User: The target is the energy-coupling factor transport system ATP-binding protein from Staphylococcaceae.

Target sequence: MILLKNISYKYSQSSRYALNHISIDFKKSEFVSIIGHNGSGKSTLVKIIMGILTPTEGEVYIDGEKVTEENYQTIRDKFSIVFQNPDNQFVGATVEDDVAFGLENRGVPHETMKEKVELALKEVGMWEFRTHEPHRLSGGQKQRVAIAGALVTNPDVLIMDESTSMLDPIGRRDILSLLKEIHKKRDTTIIYITHDLTEIEDSDYAYVMNKGEIASEGKVYEIYEDTDVLKESNLVLPFNIELSEALMQGEYMSYEELVKRL

Starting nanobody, numbered sequentially like the target: QVQLVESGGGLVQPGGSLRLSCVASGFTVSDYTMNWFRQAPGKEREFVAGVTRGFGNTYYADSVKGRFTVSRDDAKNTVYLQMNSLKPEDTGVYYCKRRYGSSGPPLWGQGTQVTVSS

Computed backbone of the complex, before any changes:
């Protein structure tokens, strides 16, 4: 799907590389998480994936085609992104107008647009709010609308760029549950960007970034077992993992499994 | 038989170089994340460097970044640690580790001694 081969990137005003020899293969229809603190290179990586930045070294391939300055605009059409601040993403006067905006830019016929908007809003549970203006919505509701607007074009890849970081804990859990349900029903690849290890539990695969390098990668249970590397990356272990280490000498258990044993 | 055998340790002066080897038997090294750890006398084991499965992304502890290079030779089923600009603080037993995964528990080598002293 998306192949990054030996990607390095250095901003013109910096002596340090923001990305340093990163190789990643994002598979089709996977839910992939990227974890790291601010300054880890997560934002630069997203810009490289989307073709906004040209790598200093290395190459990007999308569906086997090398990304170049000549084709990256066409390649961007395969992607949708949901950003961190829900208040900054709304462009429509109402919920339904905002979701329709992406389709209007693609020349979709009016009757098809209405059908796609309805389906997208129902998928995120915001259909009954379709005529509401942005100021009447919670931050979590605004992010649900942003997800609908991102999905209405049926993208190959959905990028969630720290999209829950400004939500309260209940709102974050609700959005993660929604993404899990969307992923079950669609072939869309999801790339979920976060700094919080508690948010990756349902991912198919994960990458831990620190200082422009891939510190760890694997299935979620492999990431959680990599405790020395996580400590080196200054990441906080989820409570259920800390408790599992005390009880089971390093065997990973979910919160549900752990509760059953207690 | 599944095992890891480290070699290449020894006595070296400050500022010198050593290249450690970790030869894997009984499994394909590129299917696993492989890490180097070290342990000085009386201290806890600490992470040094690693190379991820597949593509071989590399990661280094701050204390060795810029001086050490980890690499993997898939044809020889071997992981290397090139250590340059060695300091007395780098003294310890260096262990190669295969990370825990679906194919079984973590696998450790027996270690190789590195001593940096005048």
């Amino acid at each position: 799907m998306i192949l990054l081969k030996n990607i390095s990137y250095k901003y013109s005003q910096s002596s340090r590389y923001a990305l340093n020899h990163i190789s990643i293969d994002f598979k089709k229809s996977e839910f992939v998480s990227i974890i790291g603190h601010n300054g880890s290179g997560k934002s630069t990586l997203v810009k490289i994936i989307m073709g906004i930045l040209t790598p200093t070294e290395g190459e990007v391939y999308i569906d086997g085609e090398k990304v170049t300055e000549e084709n990256y605009q066409t390649i961007r059409d395969k992607f949708s992104i949901v950003f961190q601040n829900p208040d900054n993403q709304f462009v429509g006067a109402t919920v339904e107008d905002d979701v329709a905006f992406g389709l209007e830019n693609r020349g979709v016929p009016h009757e098809t647009m209405k059908e796609k908007v309805e389906l997208a809003l129902k998928e995120v549970g915001m259909w009954e709010f379709r005529t509401h203006e942005p100021h009447r919505l919670s931050g979590g509701q605004k992010q649900r609308v942003a997800i609908a607007g991102a999905l209405v074009t049926n993208p190959d890849v959905l990028i969630m760029d720290e999209s829950t970081s400004m939500l309260d804990p209940i709102g974050r859990r609700d959005i993660l549950s929604l993404l899990k349900e969307i992923h079950k029903k669609r072939d869309t690849t999801i790339i979920y960007i976060t700094h919080d290890l508690t948010e990756i539990e349902d991912s198919d695969y994960a990458y831990v970034m620190n200082k422009g390098e891939i510190a760890s990668e694997g299935k979620v249970y492999e990431i959680y077992e990599d405790t020395d590397v996580l400590k080196e990356s200054n990441l906080v272990l989820p409570f259920n993992i800390e408790l599992s280490e005390a009880l089971m000498q390093g065997e990973y258990m979910s919160y549900e499994e752990l509760v059953k044993r207690l | 038989q599944v095992q890891l055998v480290e070699s290449g340790g020894g006595l070296v002066q400050p500022g010198g170089s050593l290249r450690l080897s970790c030869v894997a038997s009984g499994f394909t090294v590129s299917d696993y994340t492989m890490n180097w750890f070290r342990q000085a006398p009386g201290k806890e084991r600490e992470f040094v460097a690693g190379v991820t499965r597949g593509f071989g992304n590399t990661y280094y502890a701050d204390s060795v970044k810029g001086r050490f290079t980890v690499s993997r030779d898939d044809a020889k089923n071997t992981v290397y640690l090139q250590m340059n600009s060695l300091k007395p603080e780098d003294t310890g037993v260096y262990y190669c580790k295969r990370r825990y995964g679906s194919s079984g528990p973590p696998l450790w080598g027996q270690g190789t001694q590195v001593t940096v002293s005048s």

Reply: Every structure and binding outcome here is a computed prediction, not an experimental measurement.

User: What does T52→N/Y100→N do to the nanobody?

Reply: The predicted effect is neutral, so the parent stays. In CDR2, T52 hydrogen-bonds to target E217, while N52 bonds to the backbone of target I214 and E217. In CDR3, Y100 rests against target Y221 and E225, but N100 only grazes E225. A gain may offset a loss, or neither edit may matter much.

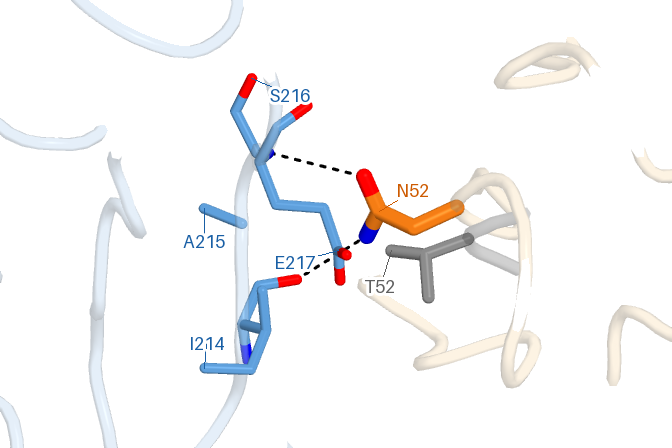
T52→N beside target I214, S216 and E217, with the old side chain gray, the new one orange and target residues blue. In every panel, a dashed line is a polar contact in that particular model; the description keeps to bonds found in a majority of the models.

User: What about G101→S in CDR3?

Reply: Here the predicted effect is positive, and this mutant becomes the parent. Glycine scarcely reaches target Y221 and E222, whereas serine packs against E222. Binder Y100 also gains contact with E222, and binder S102 forms a backbone hydrogen bond to it. A small side chain replacing flexible glycine may settle the loop against this helix.

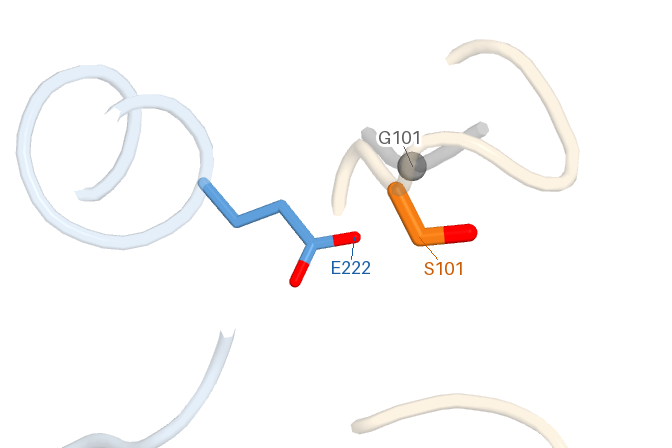
G101→S beside target E222.

User: And next door, S102→I?

Reply: Its predicted effect is neutral, and the parent keeps serine. Both residues hydrogen-bond to target E222 through their backbone, which probably explains why the side chain makes little difference.

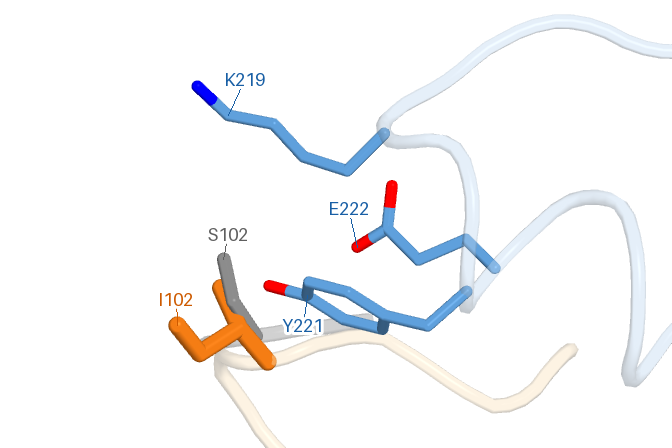
S102→I near target K219, Y221 and E222.

User: How does R99→Y/S102→N fare?

Reply: The predicted effect is strongly negative. In the parent's CDR3, R99 forms salt bridges with target E222 and D226 and hydrogen-bonds to target S216 and the E217 backbone, while S102 bonds to E222. The mutant cannot be placed reliably on the target. Losing a positive charge among these acids is a plausible cause, though the edits are not separated.

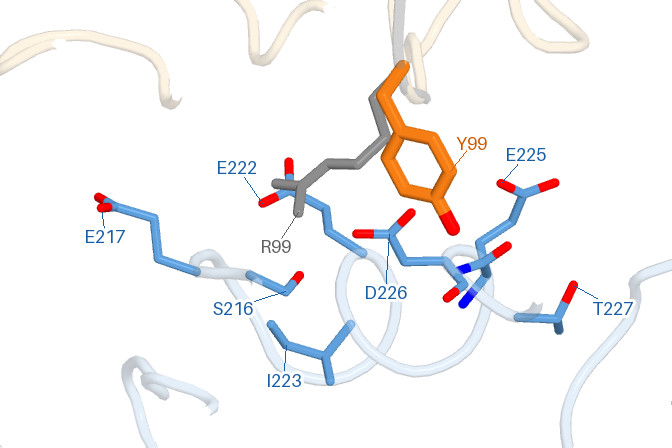
R99→Y laid onto the parent's pose, near target S216, E217, E222 and D226.

User: What happens with Y59→V in CDR2?

Reply: This edit has a large negative predicted effect. Tyrosine hydrogen-bonds to target N210 and S233 and lies across E213, A215, V229 and E232. Valine retains only A215, and binder D62 loses its backbone bond to target E232, along with a close approach of like charges. A short, branched, nonpolar side chain may suit this largely polar patch poorly.

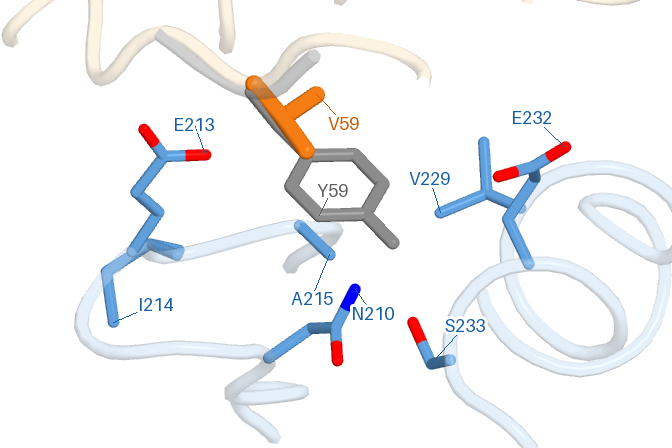
Y59→V among target N210, E213, A215, V229, E232 and S233.

User: And T58→S, also in CDR2?

Reply: The predicted effect is negative. Threonine and serine both just brush target E213 and I214, so the contacts do not explain the result.

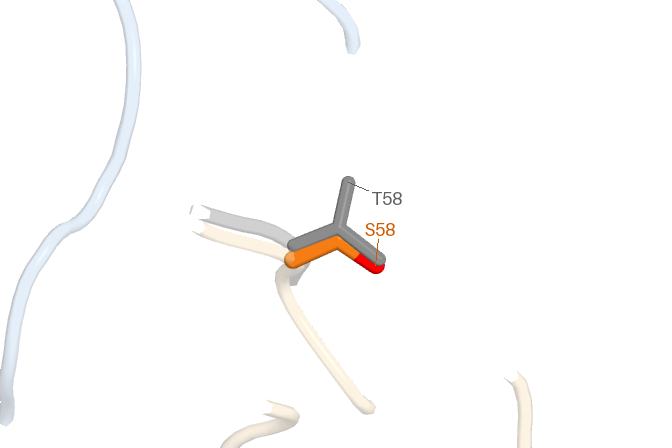
T58→S, with no target residue near enough to draw.

User: What comes of N57→Q/Y100→H?

Reply: Together they have a strongly negative predicted effect. In the parent, CDR2's N57 fits against target S23 and I214 and hydrogen-bonds to the S23 backbone and E217, while Y100 lies on target E222 and E225. The mutant has no dependable binding pose. Glutamine may be too long to repeat asparagine's bonds, but histidine could also contribute.

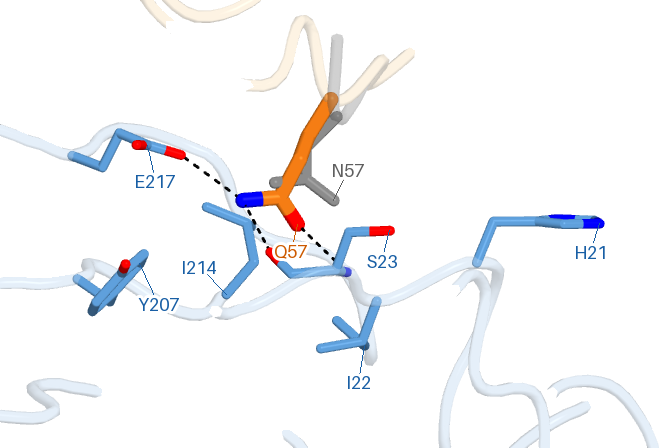
N57→Q near target S23, I214 and E217.

User: What does S101→P do?

Reply: For proline, the predicted effect is strongly negative. It hardly meets target Y221 and E222, and the E222 contacts of binder Y100 and S102 disappear. These are the same contacts that arrive with serine, suggesting that proline's constrained backbone disrupts the loop's fit.

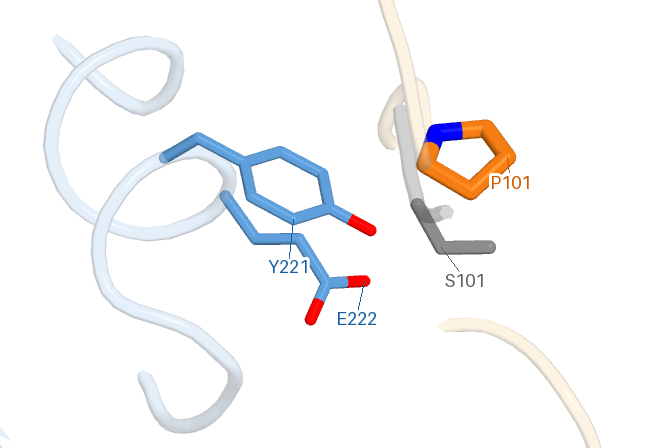
S101→P beside target Y221 and E222.

User: And R99→S by itself?

Reply: The predicted effect is negative, and by a wide margin. Arginine's salt bridges to target E222 and D226 vanish, and the nanobody shifts, with S99 bonding to target D97 instead. Binder F47, F55 and N57 also lose contacts. This single edit suggests that arginine's reach and charge anchor the pose.

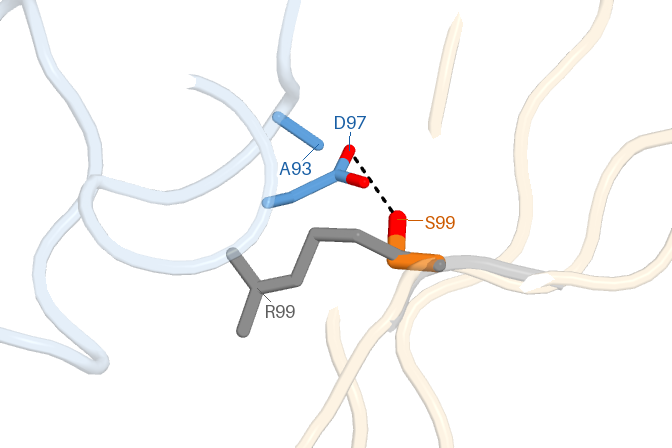
R99→S near target A93 and D97, with the parent laid onto the mutant's pose.

User: How about N35→R in CDR1?

Reply: The predicted effect is positive, making this the new parent. Asparagine is at the very edge of contact with target D226 and V229. Arginine forms a salt bridge with D226, packs against V229 and hydrogen-bonds to the target's A215 backbone. A long, positive side chain seems to bridge the gap to this acidic surface, outweighing binder F47's lost contact with target E232.

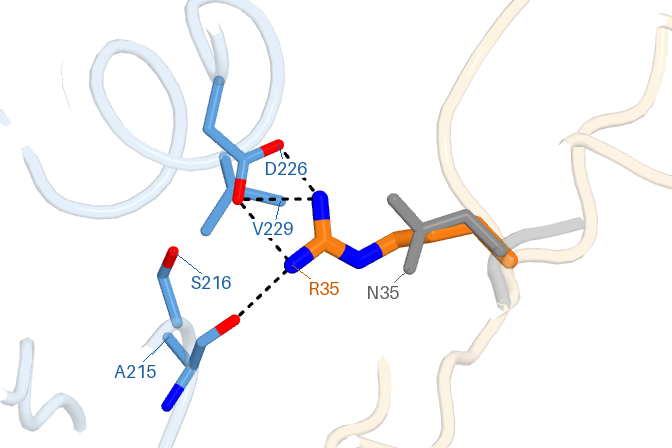
N35→R near target A215, D226 and V229.

User: What follows from F55→Q in CDR2?

Reply: It has a negative predicted effect. Phenylalanine covers target L3, S23, I24 and D25, all on strands, while glutamine touches only S23. A broad, nonpolar ring probably covers this surface better than a flexible amide.

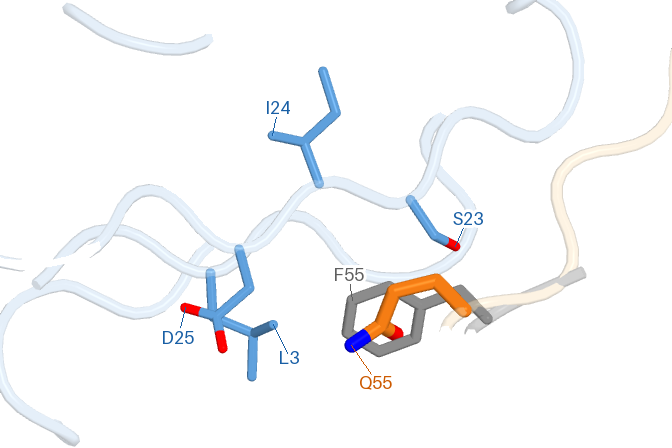
F55→Q beside target L3, S23, I24 and D25.

User: And Y100→F?

Reply: The predicted effect is neutral, leaving the parent as it is. Either ring rests on target E222 and E225, so the tyrosine hydroxyl appears dispensable.

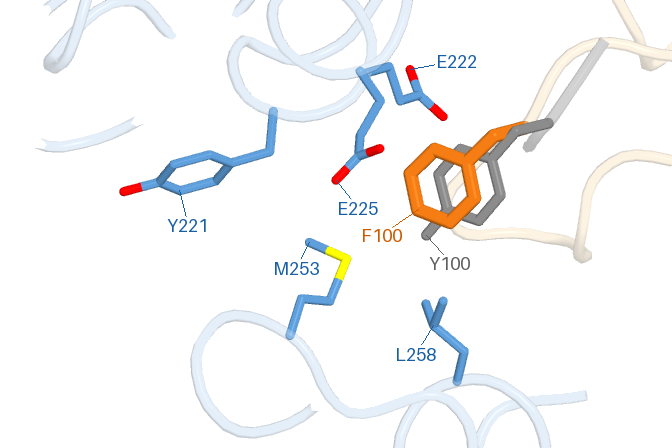
Y100→F near target Y221, E222 and E225.

User: What about F55→P/Y59→L?

Reply: This pair's predicted effect is strongly negative. Proline makes no lasting contact where F55 covers the target's strands. Leucine keeps target E213 and A215 but loses N210 and V229. Binder R35 also lets go of target A215 and V229, and framework F37 of target D228. The disturbance spreads across the interface, and neither edit can be blamed alone.

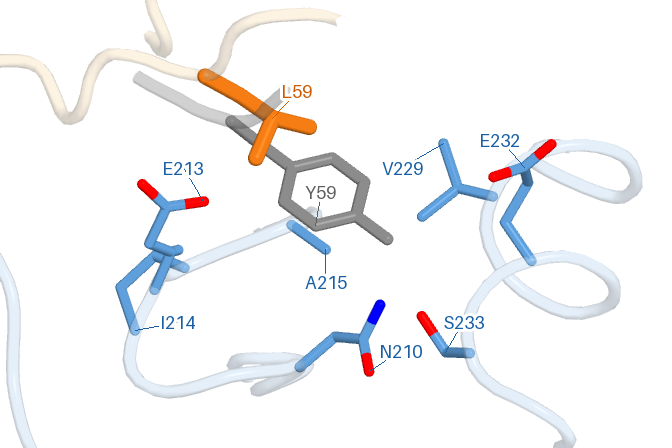
Y59→L among target N210, E213, A215 and V229.

User: How does N57→W turn out?

Reply: A large negative effect is predicted, and no convincing pose emerges. Tryptophan is probably too bulky for the space between target S23 and I214, and it cannot reproduce asparagine's hydrogen bonds to the S23 backbone and E217.

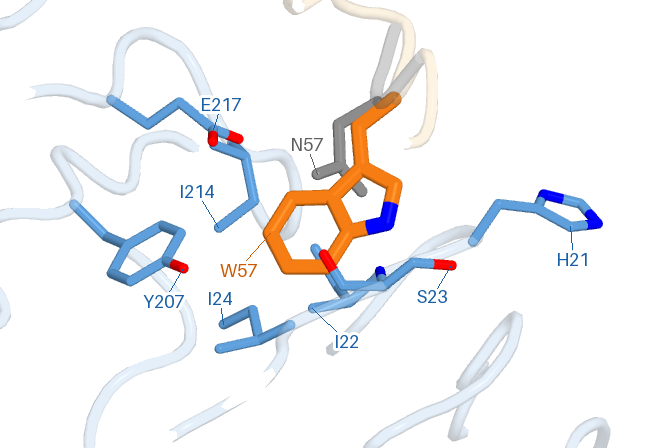
N57→W laid onto the parent's pose, near target S23, I214 and E217.

User: And Y59→N/S102→I?

Reply: The predicted effect is positive, and both edits carry forward. N59 keeps target E213 and A215 while giving up N210 and V229. I102 retains the backbone bond to target E222 and adds packing against Y221. Binder K97 gains a salt bridge with target D228, and framework F47 moves from target V229 to E232.

S102→I alone is neutral on an earlier parent, so neither edit can take sole credit. Tyrosine is evidently not essential at binder position 59. Asparagine's polarity may suit the patch better than valine or leucine, though the accompanying edits differ.

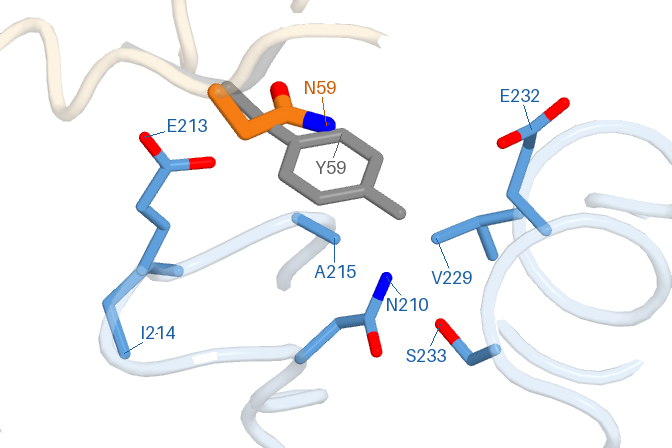
Y59→N among target N210, E213, A215, V229 and E232.

User: Which design is best overall?

Reply: It is that mutant, carrying N35→R/Y59→N/G101→S/S102→I. Its interface is confidently modelled, and its predicted effect relative to the start is strongly positive.

Its sequence: QVQLVESGGGLVQPGGSLRLSCVASGFTVSDYTMRWFRQAPGKEREFVAGVTRGFGNTNYADSVKGRFTVSRDDAKNTVYLQMNSLKPEDTGVYYCKRRYSISGPPLWGQGTQVTVSS

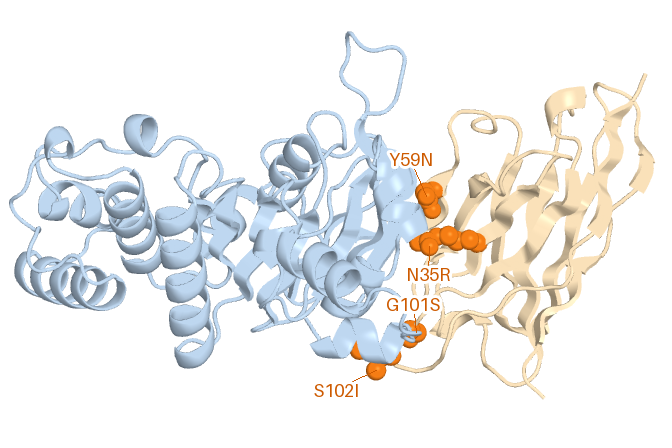
The final complex, with the target pale blue, the binder pale orange and side chains differing from the start as orange spheres.

User: What does this target want from a binder?

Reply: The predictions favor long, positive side chains facing its acidic residues. Binder R35 and R99 both pair with target D226. Binder R53 pairs with target E222 and K97 with target D228, though neither is varied here.

Along the target's strands, they favor an aromatic ring at binder position 55, a compact asparagine at 57 and threonine over serine at 58. At 59, tyrosine or asparagine serves, the latter seen only alongside I102. Against the target helix bearing Y221 and E222, they favor serine at binder position 101, while 100 accepts either tyrosine or phenylalanine and 102 either serine or isoleucine.

In the binder, they argue against removing R99, putting bulk at 57, losing the ring at 55, or placing valine at 59 or proline at 101.